Biochemist: The target is stage VI sporulation protein F from Paenibacillaceae, possibly one domain of it: MRYVEYGISPELVQAVKERLKDPGLREQVKAMLQGVTKEHLQHPAAIRQLIASVSYVIDIAIDEQQTASITQFVLDQKIDPNNMFHLIKLWGMFR

The starting nanobody, numbered sequentially: QVQLQESGGGLVQPGGSLRLSCAASGRDLEDYNMSWFRQAPGKEREFVAVAAAFLYKTFYADSVQGRFTVSRDDAKNTVYLQMNSLKPEDTAVYYCAISRDGADESSVDYWGQGTQVTVSS

The predicted pose of the binder on its target:
């Protein structure tokens, strides 16, 4: 899988998915991400802050190596959070 | 196999409201995007709205933004489309669709049978 090539743990991905089955946590994360722009997702410091914020909300520790791997993955994907086709395809990569 | 059945279509005056439902059977749909398309007479089928698997994030075609609301209830394997402030140009057959790897027409895995919505004086 492409995310695994970045060193992102499949176990972490599954843990995050499991937490997001809780509707309350899902709505909190969705609200947190609502203000995120494409420009935010091209700055490593902003991405790291988002990772920390999500980690806190879903109560899953994300260590520095995973944070760096996720940050580089996000940078490389050039994510537009308002592009539905991009987000849907991106999420499909984590199956 | 997955079976999709739309309901809630009908005849309504301009400015009116309808709520469409689409019940799915045959499997759990938590990893699927659940969407609505429509086809007006003489036109190609077009995307209307999606409730994505990711956080149930919703997206709308520009022509319906602010008037239509899509939602999903995974416990009932059902997607809904609340249509408000209906206009004659919303007249179409509305199709429920589910997909895993996209939300465009070519990415759809299963289609419903369609339900007619007619907005007319």
């Amino acid at each position: 899988m492409r995310y695994v090539e970045y060193g992102i743990s499949p176990e972490l991905v599954q843990a995050v998915k499991e937490r997001l089955k809780d509707p309350g946590l899902r709505e909190q994360v969705k609200a947190m991400l609502q203000g995120v722009t494409k420009e935010h997702l091209q700055h490593p410091a902003a991405i790291r802050q988002l990772i920390a914020s999500v980690s806190y909300v879903i109560d899953i520790a994300i260590d520095e190596q995973q944070t760096a791997s996720i940050t580089q993955f996000v940078l490389d994907q050039k994510i537009d959070p308002n592009n539905m086709f991009h987000l849907i395809k991106l999420w499909g990569m984590f199956r | 196999q997955v079976q999709l059945q739309e309901s809630g279509g009908g005849l309504v005056q301009p400015g009116g409201s309808l709520r469409l439902s689409c019940a799915a059977s045959g499997r759990d749909l938590e990893d699927y995007n659940m969407s609505w398309f429509r086809q007006a007479p003489g036109k190609e089928r077009e995307f209307v709205a999606v409730a994505a698997a990711f956080l149930y994030k919703t997206f709308y075609a520009d022509s319906v933004q602010g008037r239509f609301t899509v939602s999903r209830d995974d416990a009932k394997n059902t997607v809904y489309l609340q249509m408000n402030s209906l206009k004659p140009e919303d007249t179409a057959v509305y199709y429920c669709a589910i997909s895993r790897d996209g939300a465009d027409e070519s990415s759809v895995d299963y289609w419903g049978q369609g339900t007619q919505v007619t907005v007319s004086s």

Structural biologist: All structures and binding changes here are computed, not measured.

Biochemist: The binder's D31 in CDR1 grazes the target's R95, and D101 in CDR3 forms a salt bridge with it. How do D31→R and D101→F together affect the favourability of binding?

Structural biologist: It falls sharply in the prediction, leaving no reliable pose. Trading two acids near R95 for a positive charge and a ring probably spoils the charge match, though neither swap is isolated.

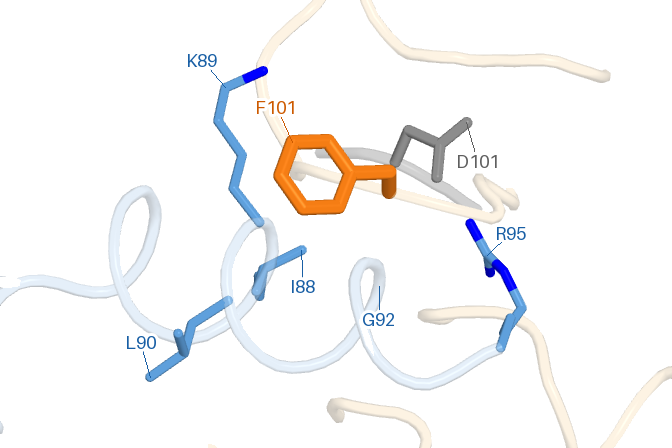
D101→F on the earlier pose near target K89, G92 and R95, with the old side chain gray, the new orange and the target blue. The close-ups each come from a single predicted structure, whose polar contacts are dashed; the text follows the consensus of the predictions, so the two can differ.

Biochemist: Our F59 in CDR2 rests on target M84. With F59→L, does the binder hold on differently?

Structural biologist: Not really, as modelled, so we keep the original. Leucine touches M84 and F85, apparently replacing the ring adequately.

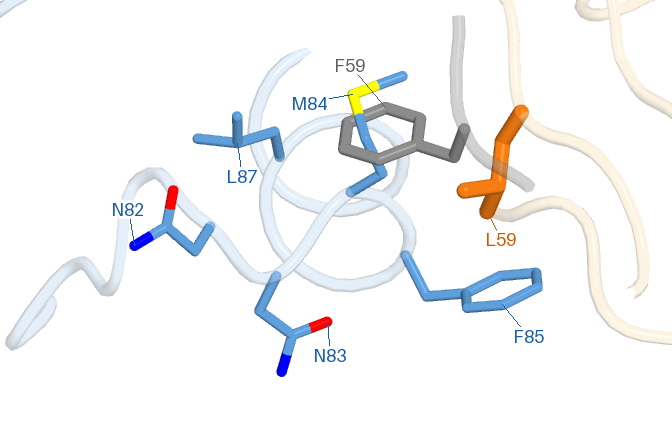
F59→L beside target M84 and F85.

Biochemist: Our L55 in CDR2 nestles among target L20, R26, V29 and K30. Our R100 contacts R95 and makes a backbone hydrogen bond to it, despite their like charges. Predict the consequence of L55→E with R100→K.

Structural biologist: Probably far weaker engagement, with no dependable pose. I suspect the charge placed against L20 and V29, but this pair cannot establish that.

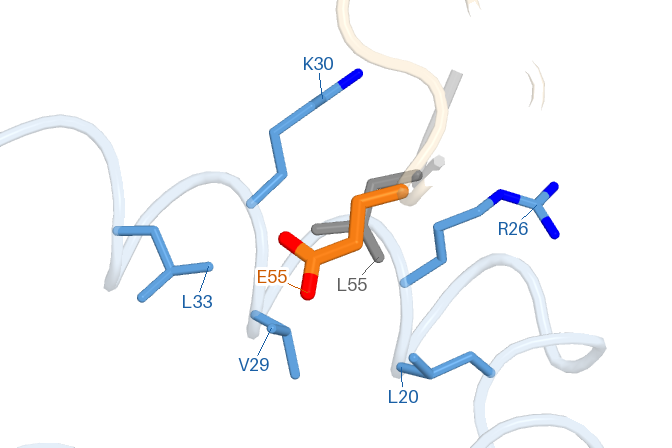
L55→E on the earlier pose, among target L20, R26, V29 and K30.

Biochemist: Our A53 in CDR2 just brushes target W91. Would A53→G be a gain or a loss?

Structural biologist: A predicted loss. The faint contact persists, so contacts don't explain it; glycine may loosen the loop.

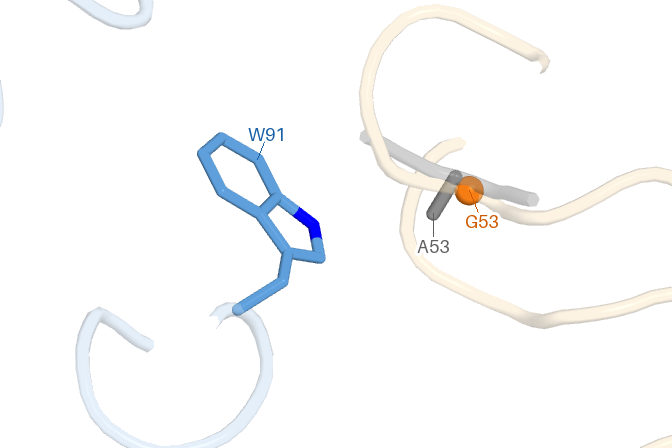
A53→G near target W91.

Biochemist: Our E30 in CDR1 pairs with target K21, and F59 rests on M84. Will E30→D with F59→L bind worse?

Structural biologist: No, better by prediction, making this the current lead. D30 keeps the salt bridge, L59 adds F85, and our V50 leaves I88. Since F59→L alone was neutral, the shorter acid probably helps, alone or in combination.

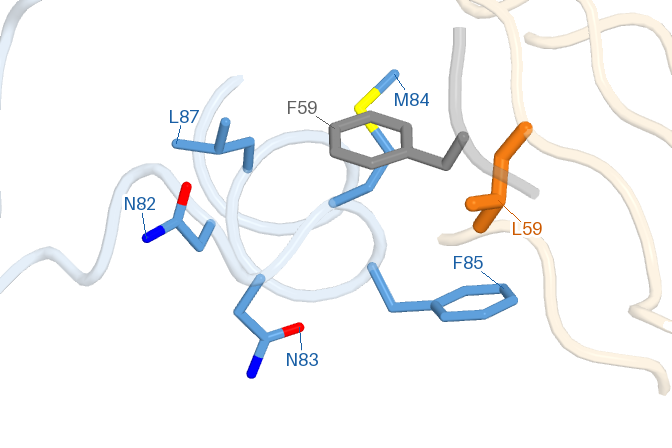
F59→L beside target M84 and F85.

Biochemist: Our G102 in CDR3 scarcely reaches target I88. How does G102→A affect binding?

Structural biologist: Computed favourability goes down, although alanine contacts K89. Perhaps the loop needs glycine's flexibility.

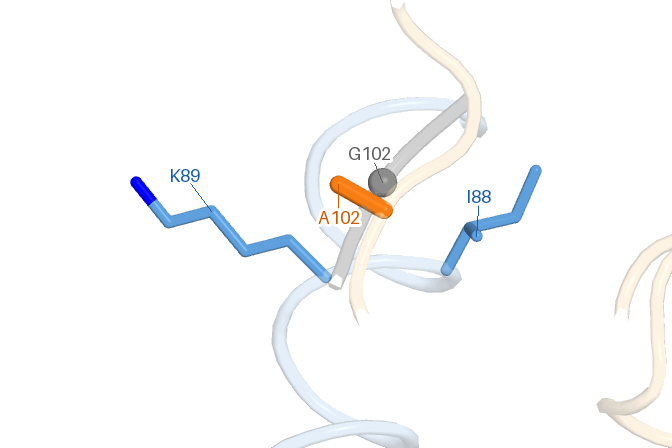
G102→A near target I88 and K89.

Biochemist: In CDR2, Y56 lies against target R26 and T58 skims M84. Do Y56→Q and T58→S change the hold?

Structural biologist: Yes, the modelled hold weakens. Q56 still meets R26, while S58 has no lasting contact. Either smaller side chain could be responsible.

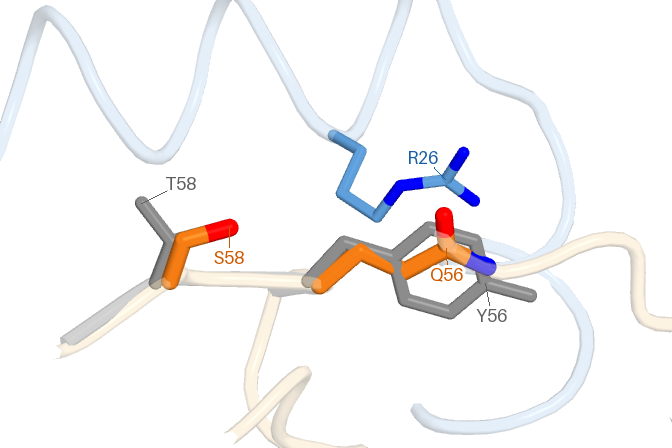
The Y56→Q and T58→S variant near target R26.

Biochemist: Our R100 sits against the similarly charged target R95. What do you predict for R100→A?

Structural biologist: Probably no change in engagement, so R100 stays. Alanine still touches R95, whose salt bridge moves from our D101 to D31, with an added backbone hydrogen bond. Those shifts may cancel out.

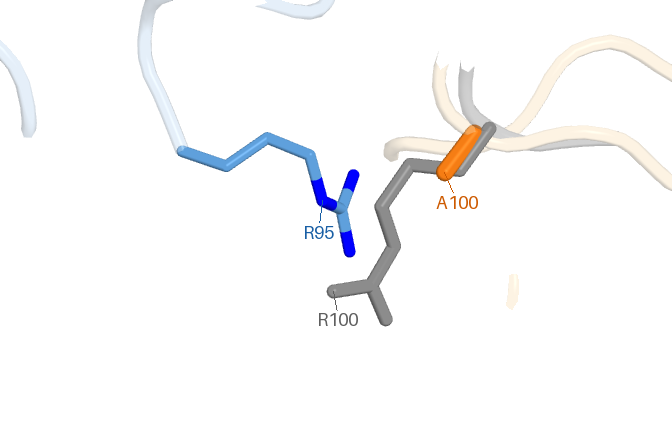
R100→A beside target R95.

Biochemist: Our D101 has a salt bridge to target R95 and a backbone hydrogen bond to K89. Is D101→Y a gain or a loss?

Structural biologist: A computed loss. Tyrosine touches G92 and R95 and hydrogen-bonds to R95, but that apparently cannot replace the original interactions.

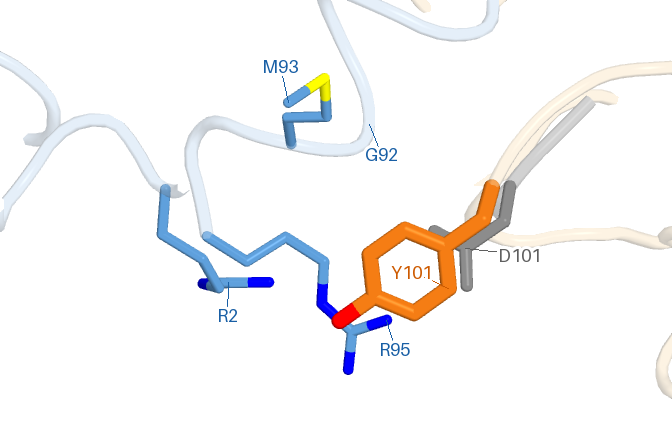
D101→Y near target G92 and R95.

Biochemist: Back to our L55, among target L20, R26, V29 and K30. Will L55→I bind worse?

Structural biologist: Yes, far worse in the prediction, without a credible pose. Isoleucine is similarly hydrophobic but branches nearer the backbone, so shape seems crucial.

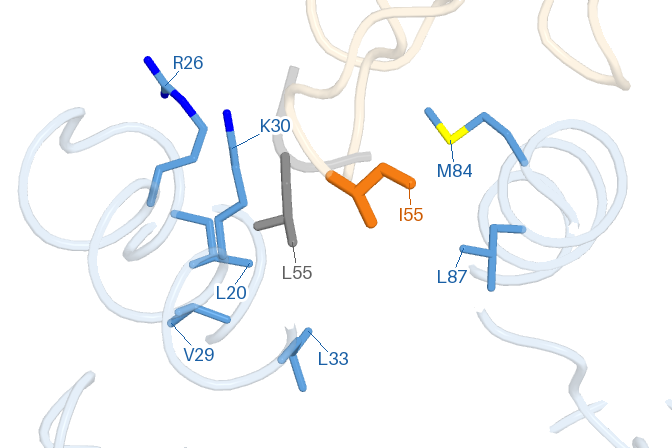
L55→I on the earlier pose, among target L20, R26, V29 and K30.

Biochemist: In the current lead, D31 forms a salt bridge with target K17. What does D31→Q do to favourability?

Structural biologist: It is predicted to rise, and this becomes the current lead. Glutamine lies against K17 and hydrogen-bonds to W91; its longer, neutral side chain probably serves both neighbours.

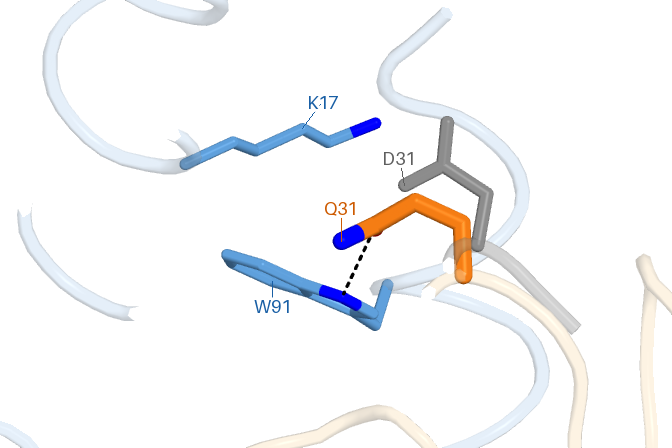
D31→Q beside target K17 and W91.

Biochemist: Our D30 now only grazes target K21. Does D30→G alter the hold?

Structural biologist: Yes, the model loses some hold. Glycine makes no stable contact, and two hydrogen bonds disappear: our Q31 to W91, and the backbone bond from L55 to K30. Aspartate may help organize the loops.

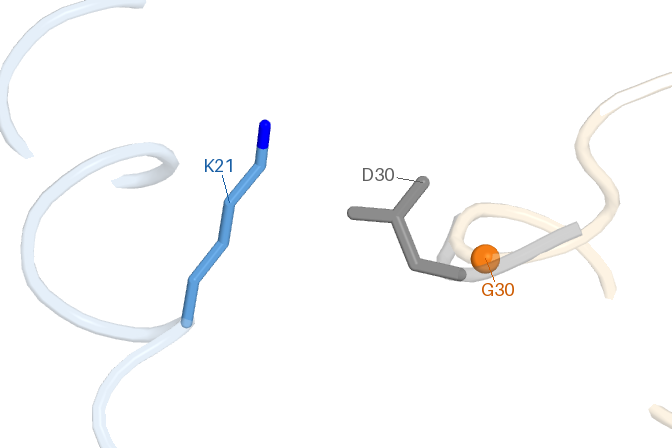
D30→G near target K21.

Biochemist: Our K57 in CDR2 leans on target M84. Predict the effect of K57→R.

Structural biologist: Probably stronger engagement, so it joins the current lead. Arginine reaches both M84 and K30. That broader contact may outweigh losing L55's backbone bond to K30.

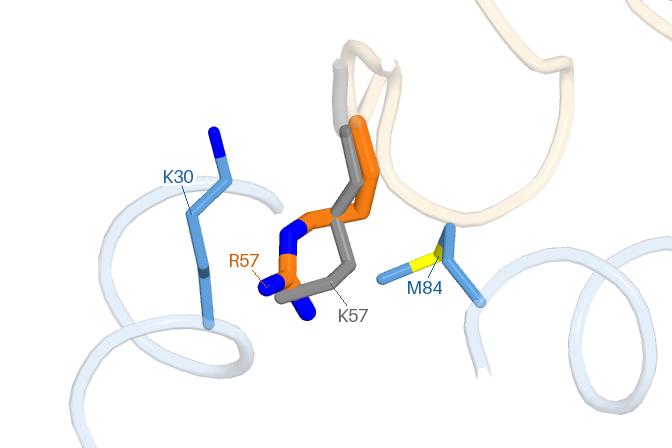
K57→R beside target K30 and M84.

Biochemist: Our F54 in CDR2 sits against target L87 and W91. Is F54→Y a gain or a loss?

Structural biologist: Neither, as computed, so F54 stays. Tyrosine adds M84 and I88, D30 pairs with K21, and L55 regains its K30 bond but leaves R26. Q31's hydrogen bond switches from W91 to K17. These exchanges seem to balance.

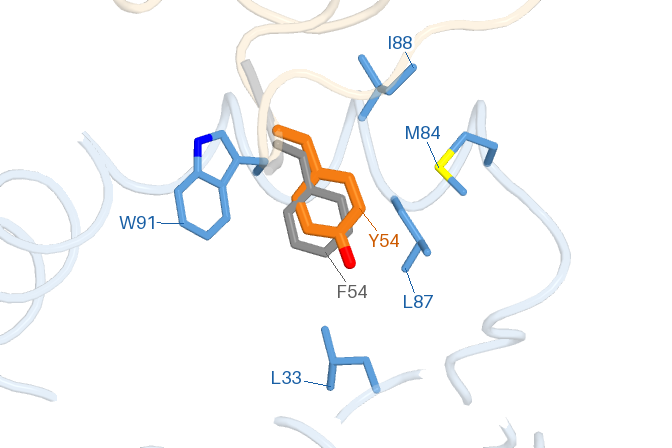
F54→Y among target M84, L87, I88 and W91.

Biochemist: Our A53 still just brushes target W91. Will A53→G bind worse in the current lead?

Structural biologist: Yes, far worse this time, by prediction. The contact is again unchanged; extra loop flexibility remains a plausible cause.

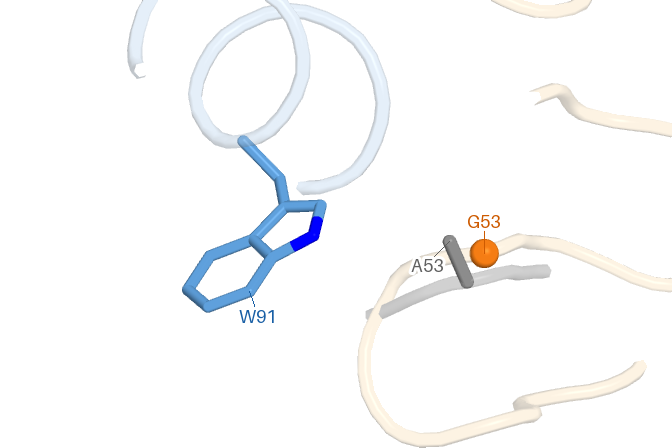
A53→G near target W91.

Biochemist: Our L55 still contacts target L20, R26, V29 and K30. How does L55→E alone affect favourability?

Structural biologist: The computed drop is large, with no trustworthy pose. Despite the nearby positive charges, this site seems to need leucine's nonpolar shape.

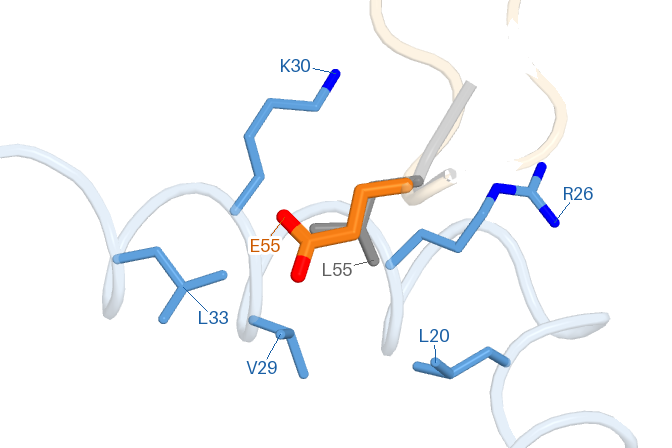
L55→E on the earlier pose, among target L20, R26, V29 and K30.

Biochemist: Our N33 in CDR1 skims target I88, while F54 contacts L87 and W91. Do N33→S and F54→N change the hold?

Structural biologist: Yes, the predicted hold is far weaker and no convincing pose emerges. Losing the ring from a hydrophobic patch is a likely cause, but N33→S may contribute.

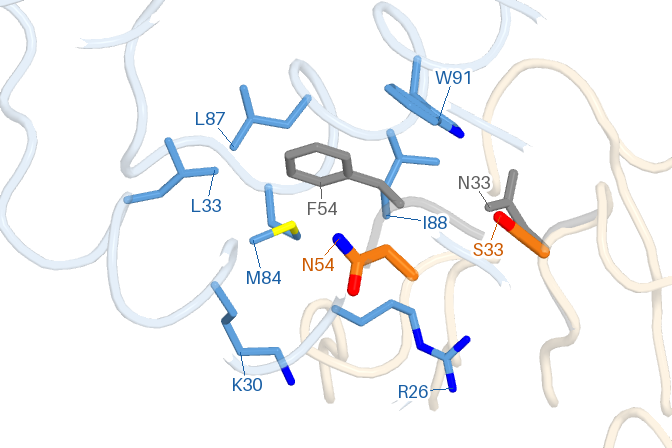
The F54→N and N33→S variant on the earlier pose, near target L87, I88 and W91.

Biochemist: Our Y56 lies against target R26. What do you predict for Y56→R?

Structural biologist: Probably stronger engagement, giving a new current lead. R56 lies against R26 despite their like charges, and our D30 settles against K21. Arginines can stack, and our framework D74 pairs with R26, perhaps easing the repulsion.

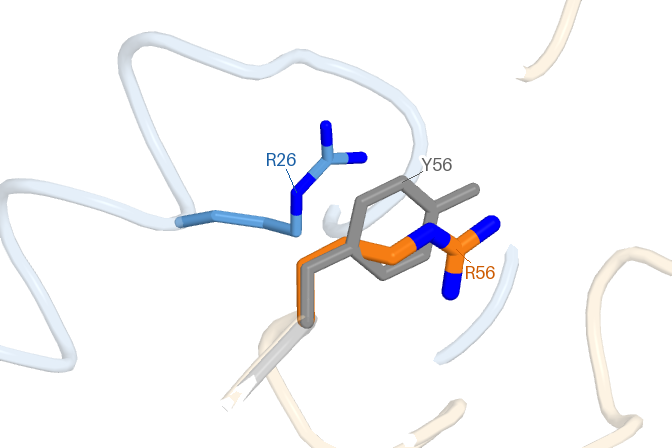
Y56→R beside target R26.

Biochemist: Would A53→Y, at our faint contact with target W91, be a gain or a loss?

Structural biologist: A large predicted loss, with no reliable pose. There is probably no room for the ring; alanine seems to balance compactness and rigidity.

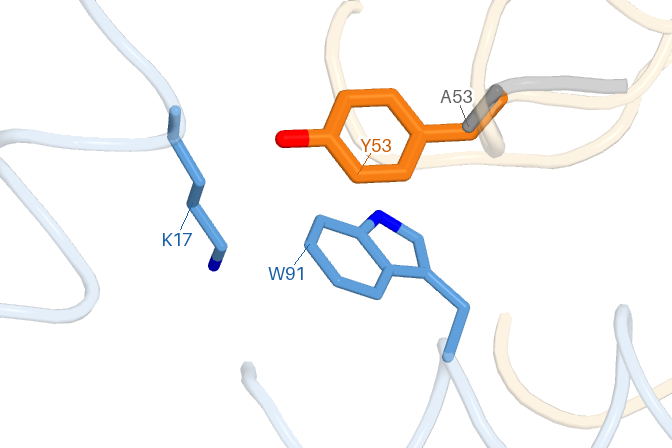
A53→Y on the earlier pose, near target K17 and W91.

Biochemist: Which design comes out best overall?

Structural biologist: The one carrying E30→D, D31→Q, Y56→R, K57→R and F59→L. It has a confidently modelled interface and is predicted to bind far better than the start: QVQLQESGGGLVQPGGSLRLSCAASGRDLDQYNMSWFRQAPGKEREFVAVAAAFLRRTLYADSVQGRFTVSRDDAKNTVYLQMNSLKPEDTAVYYCAISRDGADESSVDYWGQGTQVTVSS

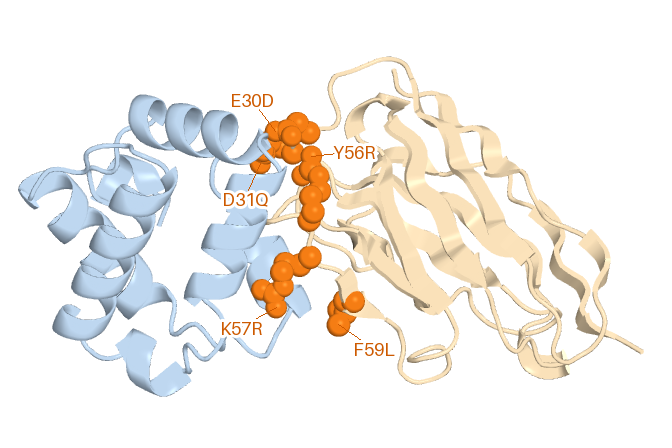
The final complex, target pale blue and binder pale orange, with changed side chains as orange spheres.

Biochemist: So what does this target want from a binder?

Structural biologist: The predictions favor a closely fitted CDR2 against its helices: leucine at 55 among target L20, R26, V29 and K30, phenylalanine or tyrosine at 54 against L87 and W91, and alanine at 53. Arginines suit 56 and 57, beside R26 and K30, while leucine or phenylalanine at 59 covers M84. The binder's F47, A52 and A103 complete the hydrophobic contact with F85 and I88.

Around that core, they favor aspartate at 30 near target K21, glutamine at 31 between K17 and W91, aspartate at 101 for R95, and glycine at 102. Position 100 tolerates alanine. They argue against glutamate or isoleucine at 55, glycine or bulk at 53, glycine at 30, and a ring at 101.